Tuning a minibinder against a MEKHLA domain protein

The surface this binder covers is a patch of helices, loops and strand on a MEKHLA domain-containing protein from Pseudomonadota. It mixes nonpolar and small polar side chains with several acidic ones, and the 75-residue binder meets it with two helices and the loop between them. All structures and binding effects here are computed, and none is measured.

Target sequence: MADPVPAQYFEEETAARIALIADSFERLLRRPLVPHGEDMVTALWEAPCAIVAHGIEADPVFFFGNRVALAAFECDAAGFTTMPSRLSAEEMLRDERQSLLDRVTRDDFINDYGGMRVSATGRRFRIDDAVVWNLIDAQGARHGQAATFTV

Starting binder: GLSDKELREILKKIAAKSPDATMKEWNKLSKGLREYYEAYQNGDYEKAREYYEKYKGELPEFPKYLELFLKLVNQ

A model of the two together, with the target as the first chain:
């Protein structure tokens, strides 16, 4: 009865971007995000924590949300992956936001982040223990940013 | 018709032209556009009309964005 992995996540370019979520996390945080295995897309989809990622556009759009995240945001994958990530969060105080940006710039990740999010039905919910990290490939190029959190 | 990838790219363009949309509004708009298009492409014009009326009732701007969407589909 588990929801199957959305087929769009297995498209070649998308699957490569999704694999970078786990690879970048492990490199930066020095621990695996999900157990190692042959099918990273499925592992991230089924992970017990929420995992989301957006690209590097000027107005970044989500390209991944796993089962837990989609349930929390009350979205399907097709809709979630057309959504600008800014729509999912309440505004943050200026000083708090700047402090987080400084840390991400310095370290390529932050942890212990939390805050309020808004679902597709307008429901407000809190995220806790969030880790945010930059998606950086083996050549040093940036591909986006990801977050993992509990709901 | 459009591939799933092409449809997503068009929806991203619509999102860029909806700067004031809330997450609730965007989720509803994007779903409406997808459902309308699928019905229309399958030749189920009565179902497409039902989706149009449904989403117009829920989102006053739906007709505007549907028009933009169809223009992008036809490029």
């Amino acid at each position: 009865m588990a929801d199957p992995v959305p087929a769009q996540y297995f498209e070649e370019e998308t699957a490569a971007r999704i694999a970078l979520i786990a690879d970048s996390f492990e490199r930066l945080l020095r621990r695996p995000l999900v157990p190692h295995g042959e099918d990273m897309v499925t592992a991230l989809w089924e992970a017990p924590c929420a995992i989301v990622a957006h690209g590097i556009e000027a107005d970044p759009v989500f390209f991944f949300g796993n089962r837990v995240a989609l349930a929390a945001f009350e979205c399907d994958a097709a809709g979630f992956t057309t959504m600008p990530s800014r729509l999912s969060a309440e505004e943050m105080l200026r000083d708090e936001r700047q402090s987080l940006l400084d840390r991400v710039t310095r370290d390529d990740f932050i942890n212990d982040y939390g805050g309020m999010r808004v679902s597709a039905t307008g429901r407000r919910f809190r995220i806790d223990d969030a880790v945010v990290w930059n998606l950086i490939d083996a050549q040093g190029a940036r591909h986006g940013q990801a977050a993992t959190f509990t709901v | 018709g459009l591939s799933d990838k092409e449809l997503r790219e068009i929806l991203k363009k619509i999102a860029a032209k909806s700067p004031d949309a809330t997450m609730k509004e965007w989720n509803k708009l994007s779903k409406g556009l997808r459902e309308y298009y699928e019905a229309y492409q399958n030749g189920d014009y009565e179902k497409a009309r039902e989706y149009y009326e449904k989403y117009k009732g829920e989102l006053p701007e739906f007709p505007k964005y549907l028009e933009l969407f169809l223009k992008l589909v036809n490029q």

In the binder's first helix, K5 and R8 form salt bridges with target E13 and E11, while R8, L11 and K12 lie against target T82. In its second helix, M23 nestles among target residues including F73, M83 and L87, W26 hydrogen-bonds to T82, and R34 pairs with D76. Each trial mutates the current lead, initially this design, and is compared with it.

Trial 1 is R8I, a predicted regression from the current lead. The binder's arginine lies along target Q8 and T82 and ends in a salt bridge with E11. Isoleucine has neither the reach nor the charge for this, which may be why the variant cannot be placed reliably on the target.

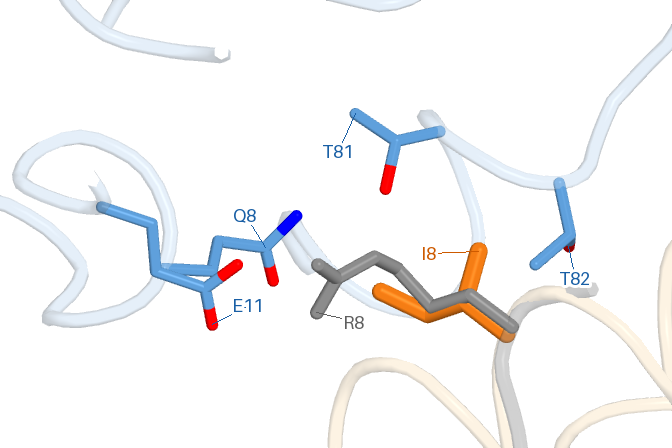
R8I near target Q8, E11, T81 and T82, with the old side chain gray, the new one orange and target residues blue. Dashes in these pictures mark polar contacts in a single prediction; the description keeps to bonds found in a majority of the models.

Trial 2 is K5E, which according to the prediction makes the binder no better or worse at holding the target. The salt bridge to target E13 gives way to a like-charge approach to E11, and binder R8 loses touch with target Q8. That so little changes suggests this exposed charge pair matters little. The lead keeps K5.

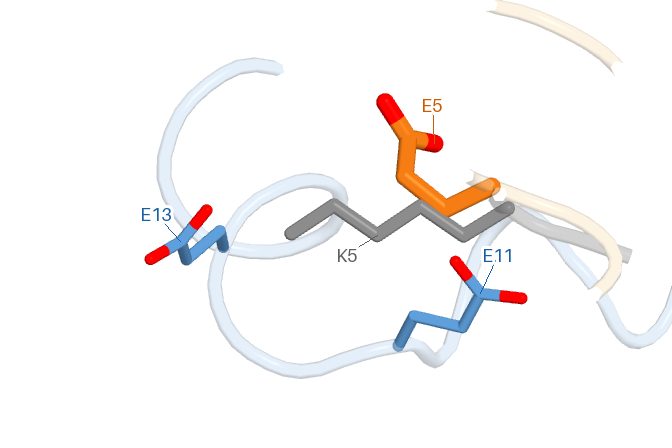
K5E beside target E11 and E13.

Trial 3 is A16Q/S30Q, and the binder's predicted affinity increases. Position 16, in the first helix, has no consistent target contact before or after, and position 30, in the second, only grazes target G79 and T82 either way. Binder K24 also slips off target A120. The contacts do not explain the gain, and neither mutation can be credited separately. Both enter the current lead.

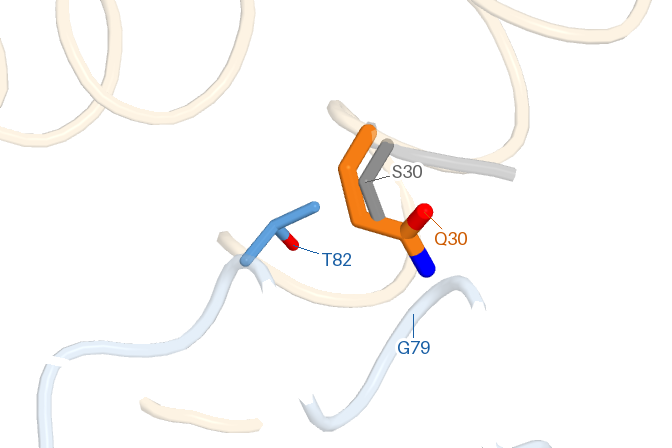
S30Q near target G79 and T82.

Trial 4 is W26L, which the model says weakens the interface. Leucine still touches target M83 and L87 but gives up tryptophan's hydrogen bond and packing with T82. Binder R34 also loses its salt bridge to target D76, although Q16 now reaches target D59 and V61. Nonpolar character alone seems insufficient at position 26, so W26 stays.

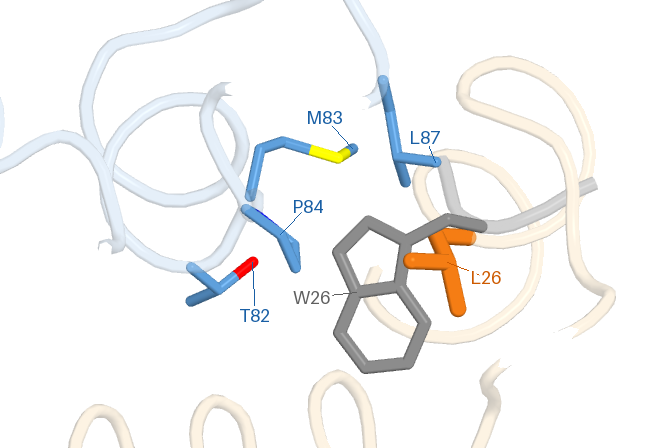
W26L among target T82, M83, P84 and L87.

Trial 5 is R8L/P19Y/N27K, and the modelled complex appears far less stable than the current lead. These mutations remove R8's salt bridge to target E11, replace the loop proline whose backbone bonds to target R86, and put a charge where N27 rests on target A120. No dependable binding position emerges. Losing R8 is a plausible cause given trial 1, but the other two may contribute, and all are dropped.

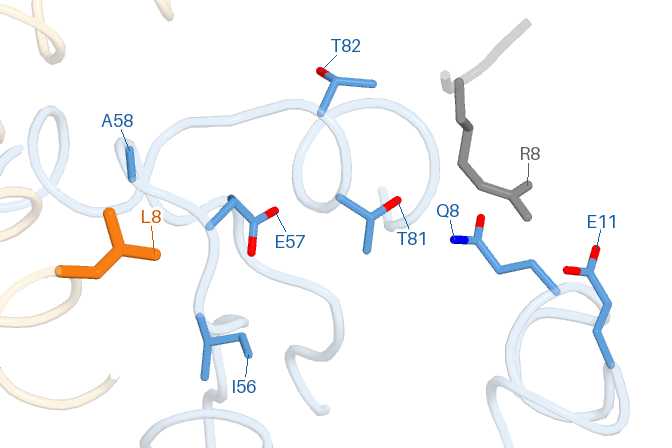
R8L laid onto the earlier design's pose, near target Q8, E11, T81 and T82.

Trial 6, R8Q/W26Q, is computed to be a large step back. Binder Q8 hydrogen-bonds to the backbone of target A78 and leans on A78 and T82, but no longer pairs with E11. Binder Q26 keeps only the contacts with target M83 and L87. L11 also leaves target T82, and the R34 bridge to D76 breaks. The new hydrogen bond apparently cannot repay these losses, and the lead stands.

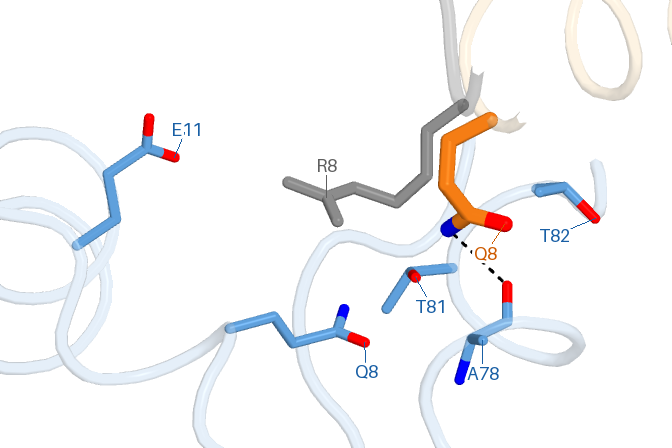
R8Q with target Q8, E11, A78, T81 and T82.

Trial 7 is L11A, predicted to leave the binder worse at holding the target. Alanine still touches target T82, and binder K24 and Q30 even gain contacts with target A120 and G79. The contact pattern offers no clear reason for the loss. Leucine's bulk may cover T82 more fully or help support the first helix, and it is retained.

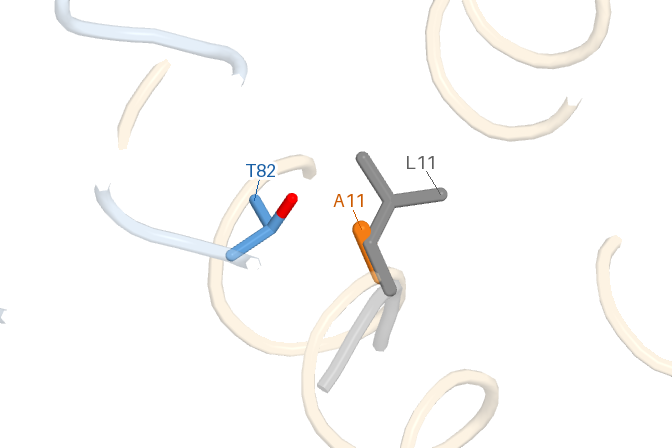
L11A next to target T82.

Trial 8 is K12A, and expected affinity rises relative to the current lead. The lysine rests on target V61, whereas alanine touches both V61 and T82. Further along the helix, binder A15 gains a backbone hydrogen bond with target R86, and Q16 settles against target D59 and bonds to its backbone. W26 stops packing on T82 but keeps its hydrogen bond. A small, helix-favoring residue probably lets this helix sit more snugly. K12A joins the lead.

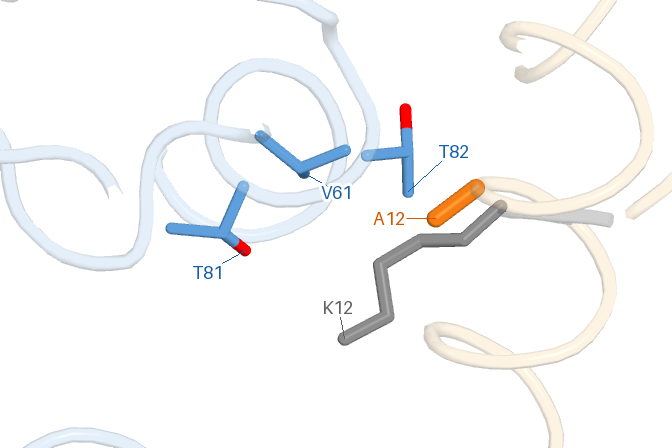
K12A facing target V61, T81 and T82.

Trial 9 is G1H, which the model says leaves the interface as strong as before. Neither residue at the binder's N-terminus makes a lasting contact with the target, so the added ring seems to have nothing to engage. G1 remains.

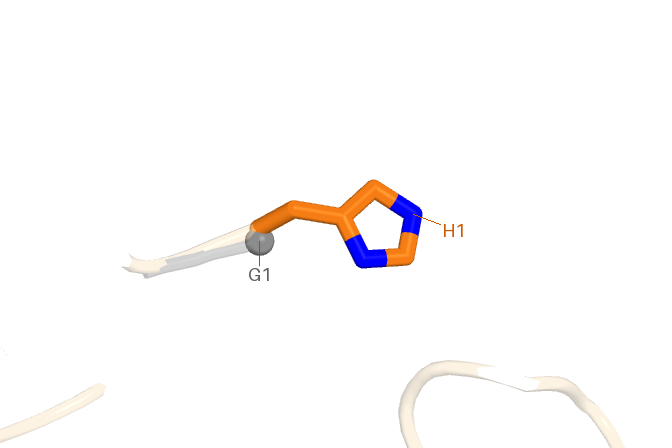
G1H, with no target residue close enough to be drawn.

Trial 10 is K5R/L11A/Q16F, and the complex is predicted to be much less stable. Arginine preserves the charge that faces target E13, but L11A is already unfavorable alone in the previous lead, and phenylalanine cannot donate Q16's hydrogen bond to the backbone of target D59. The variant's placement is too uncertain to read new contacts or divide the blame. It is set aside.

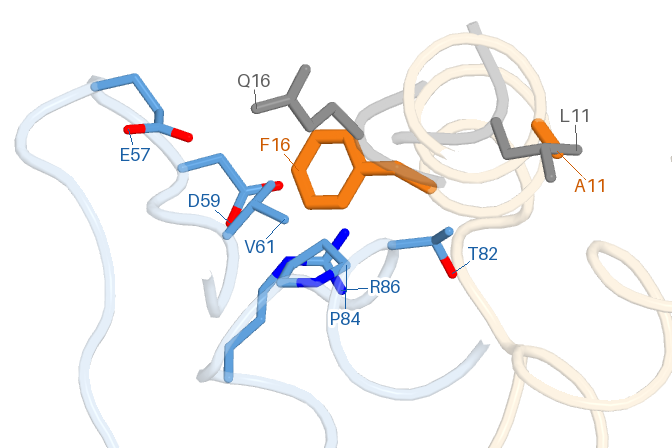
Q16F and L11A laid onto the earlier design's pose, near target D59, V61, T82, P84 and R86.

Trial 11, R8H/L11Q/K24W, is a steep predicted regression. Histidine is shorter than arginine and mostly neutral, making it a poor partner for target E11. Glutamine puts a polar group where leucine meets target T82, and tryptophan adds bulk where K24 lies on target A120 and T121. With no trustworthy pose, these remain only possible causes, and the lead is unchanged.

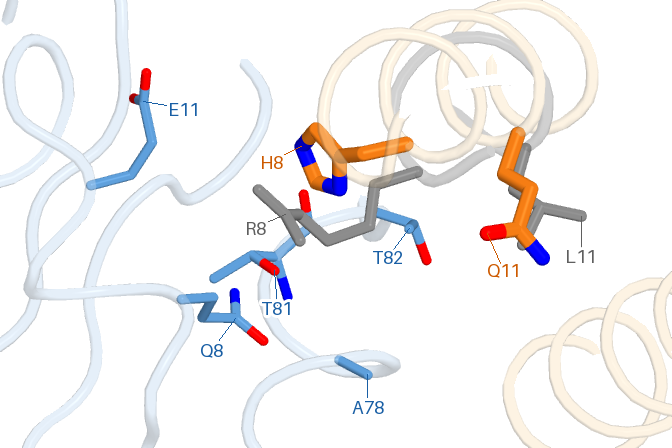
R8H and L11Q near target Q8, E11, A78, T81 and T82.

Trial 12 is Q16N/N27L, which by the prediction loosens the binder's hold. Asparagine, one carbon shorter than glutamine, still touches target D59 but loses the backbone hydrogen bond and the contact with V61. L27 keeps target A120 and trades M83 for G79. Binder K24 leaves target A120 and T121, and binder D4 nears the like-charged target E11. Reach at position 16 may matter, though either mutation could be responsible. Neither is kept.

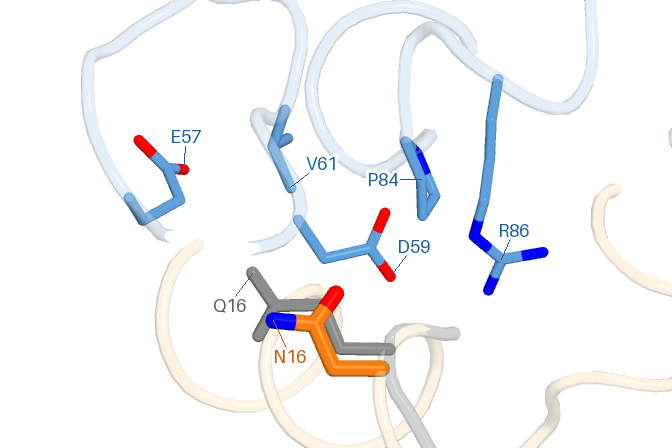
Q16N with target E57, D59, V61, P84 and R86.

Trial 13 is R8V/A12P/K24R, and computed affinity falls sharply. Valine cannot form the salt bridge with target E11, and proline is likely to distort the first helix where it meets target V61 and T82. Arginine is a milder change beside target A120 and T121, but it cannot be judged separately. The model finds no convincing arrangement of the complex, and the variant is discarded.

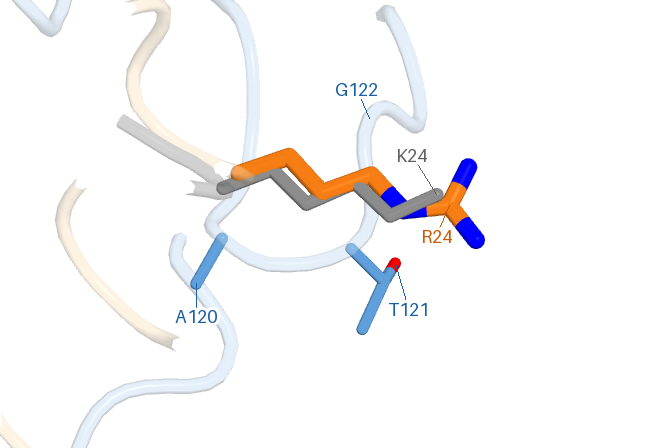
K24R beside target A120, T121 and G122.

Trial 14 is R8L/A12V/W26Y, which the model says greatly weakens the interface. L8 lies on target A78 and T82 without the E11 salt bridge. V12 touches the same residues as alanine, but binder A15 and Q16 lose their hydrogen bonds to target R86 and D59, perhaps because valine props the helix away. Y26 hydrogen-bonds to target T82, including its backbone, and packs there and on M83 and L87. These good-looking contacts do not rescue the combination, and tyrosine's own effect is unknown. The lead stays.

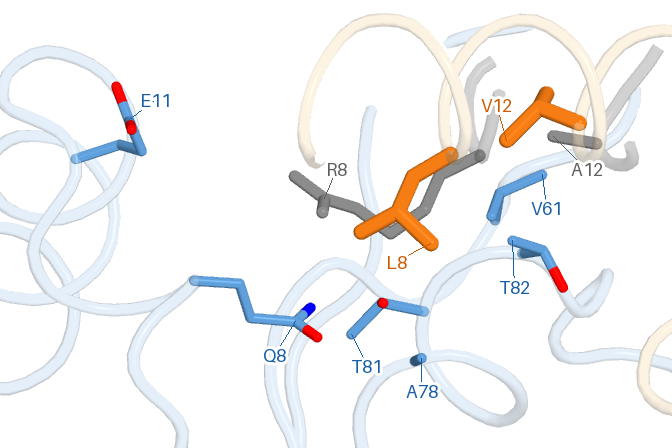
R8L and A12V near target Q8, E11, V61, A78, T81 and T82.

Trial 15 is K5H/R8A/M23F, and the modelled complex looks far less stable than the current lead. H5 and A8 only brush the target, so the salt bridges to E13 and E11 are gone. F23 occupies much the same pocket as methionine, gaining target C75 while losing F80 and S88. The hydrogen bonds from binder A15 and Q16 also disappear. Since R8 is lost too, this does not show that the pocket rejects a ring. None of the three is carried forward.

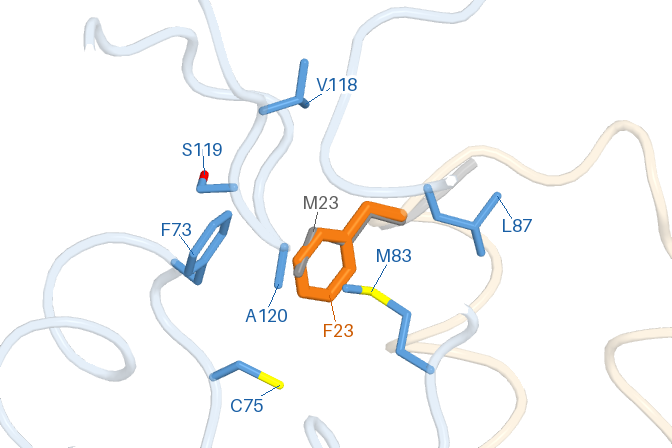
M23F among target F73, C75, M83, L87, S119 and A120.

Trial 16, A21V/E35L/N42A, is a predicted improvement on the current lead. In the binder's loop, A21 only skims target L87, while the larger valine packs against it. Positions 35 and 42, in the second helix, have no regular target contact before or after, though they could affect the binder's fold. The gain comes despite binder D20 nearing the like-charged target E91, M23 leaving S88, and R34 leaving A78. The added nonpolar contact is a reasonable explanation, but no variant isolates it. All three mutations are adopted.

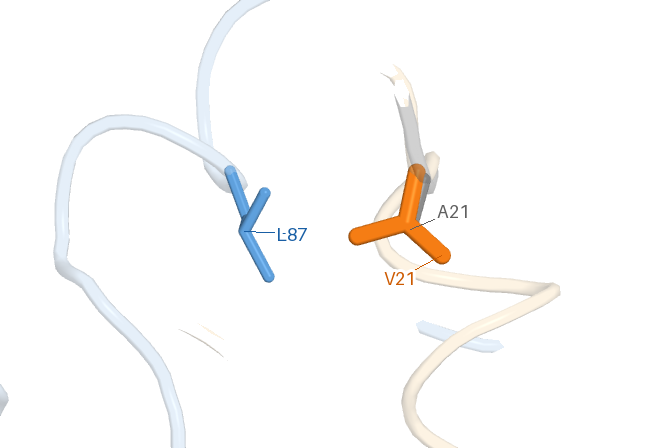
A21V beside target L87.

The best design overall therefore carries K12A/A16Q/A21V/S30Q/E35L/N42A, and it is predicted to bind far better than the start, with a confidently modelled interface.

Final binder: GLSDKELREILAKIAQKSPDVTMKEWNKLQKGLRLYYEAYQAGDYEKAREYYEKYKGELPEFPKYLELFLKLVNQ

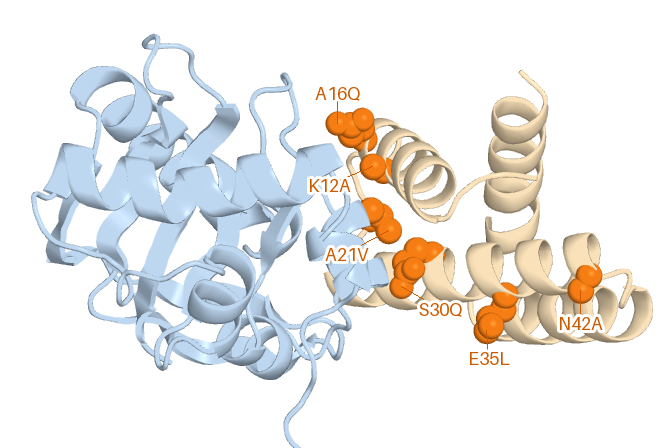
The final complex, with the target pale blue, the binder pale orange and side chains that differ from the start as orange spheres.

The predictions favor a binder that surrounds target T82 and covers the nonpolar patch around M83 and L87. The clearest preferences come from single mutations: arginine at binder position 8, reaching target E11; leucine over alanine at 11; alanine over lysine at 12; and tryptophan over leucine at 26, where it both packs and hydrogen-bonds to T82. Less direct evidence supports keeping methionine at 23 in the pocket by target F73, glutamine at 16 to reach the D59 backbone, valine at 21 against L87, and arginine at 34 opposite D76. Binder positions 1 and 5 tolerate the changes tested there alone.

The predictions argue most consistently against replacing R8, since every variant lacking it fares worse, although only R8I tests this in isolation. They also discourage smaller side chains at 11 and 26 and, more tentatively, bulk or proline at 12, where the first helix appears to do best lying close to the target.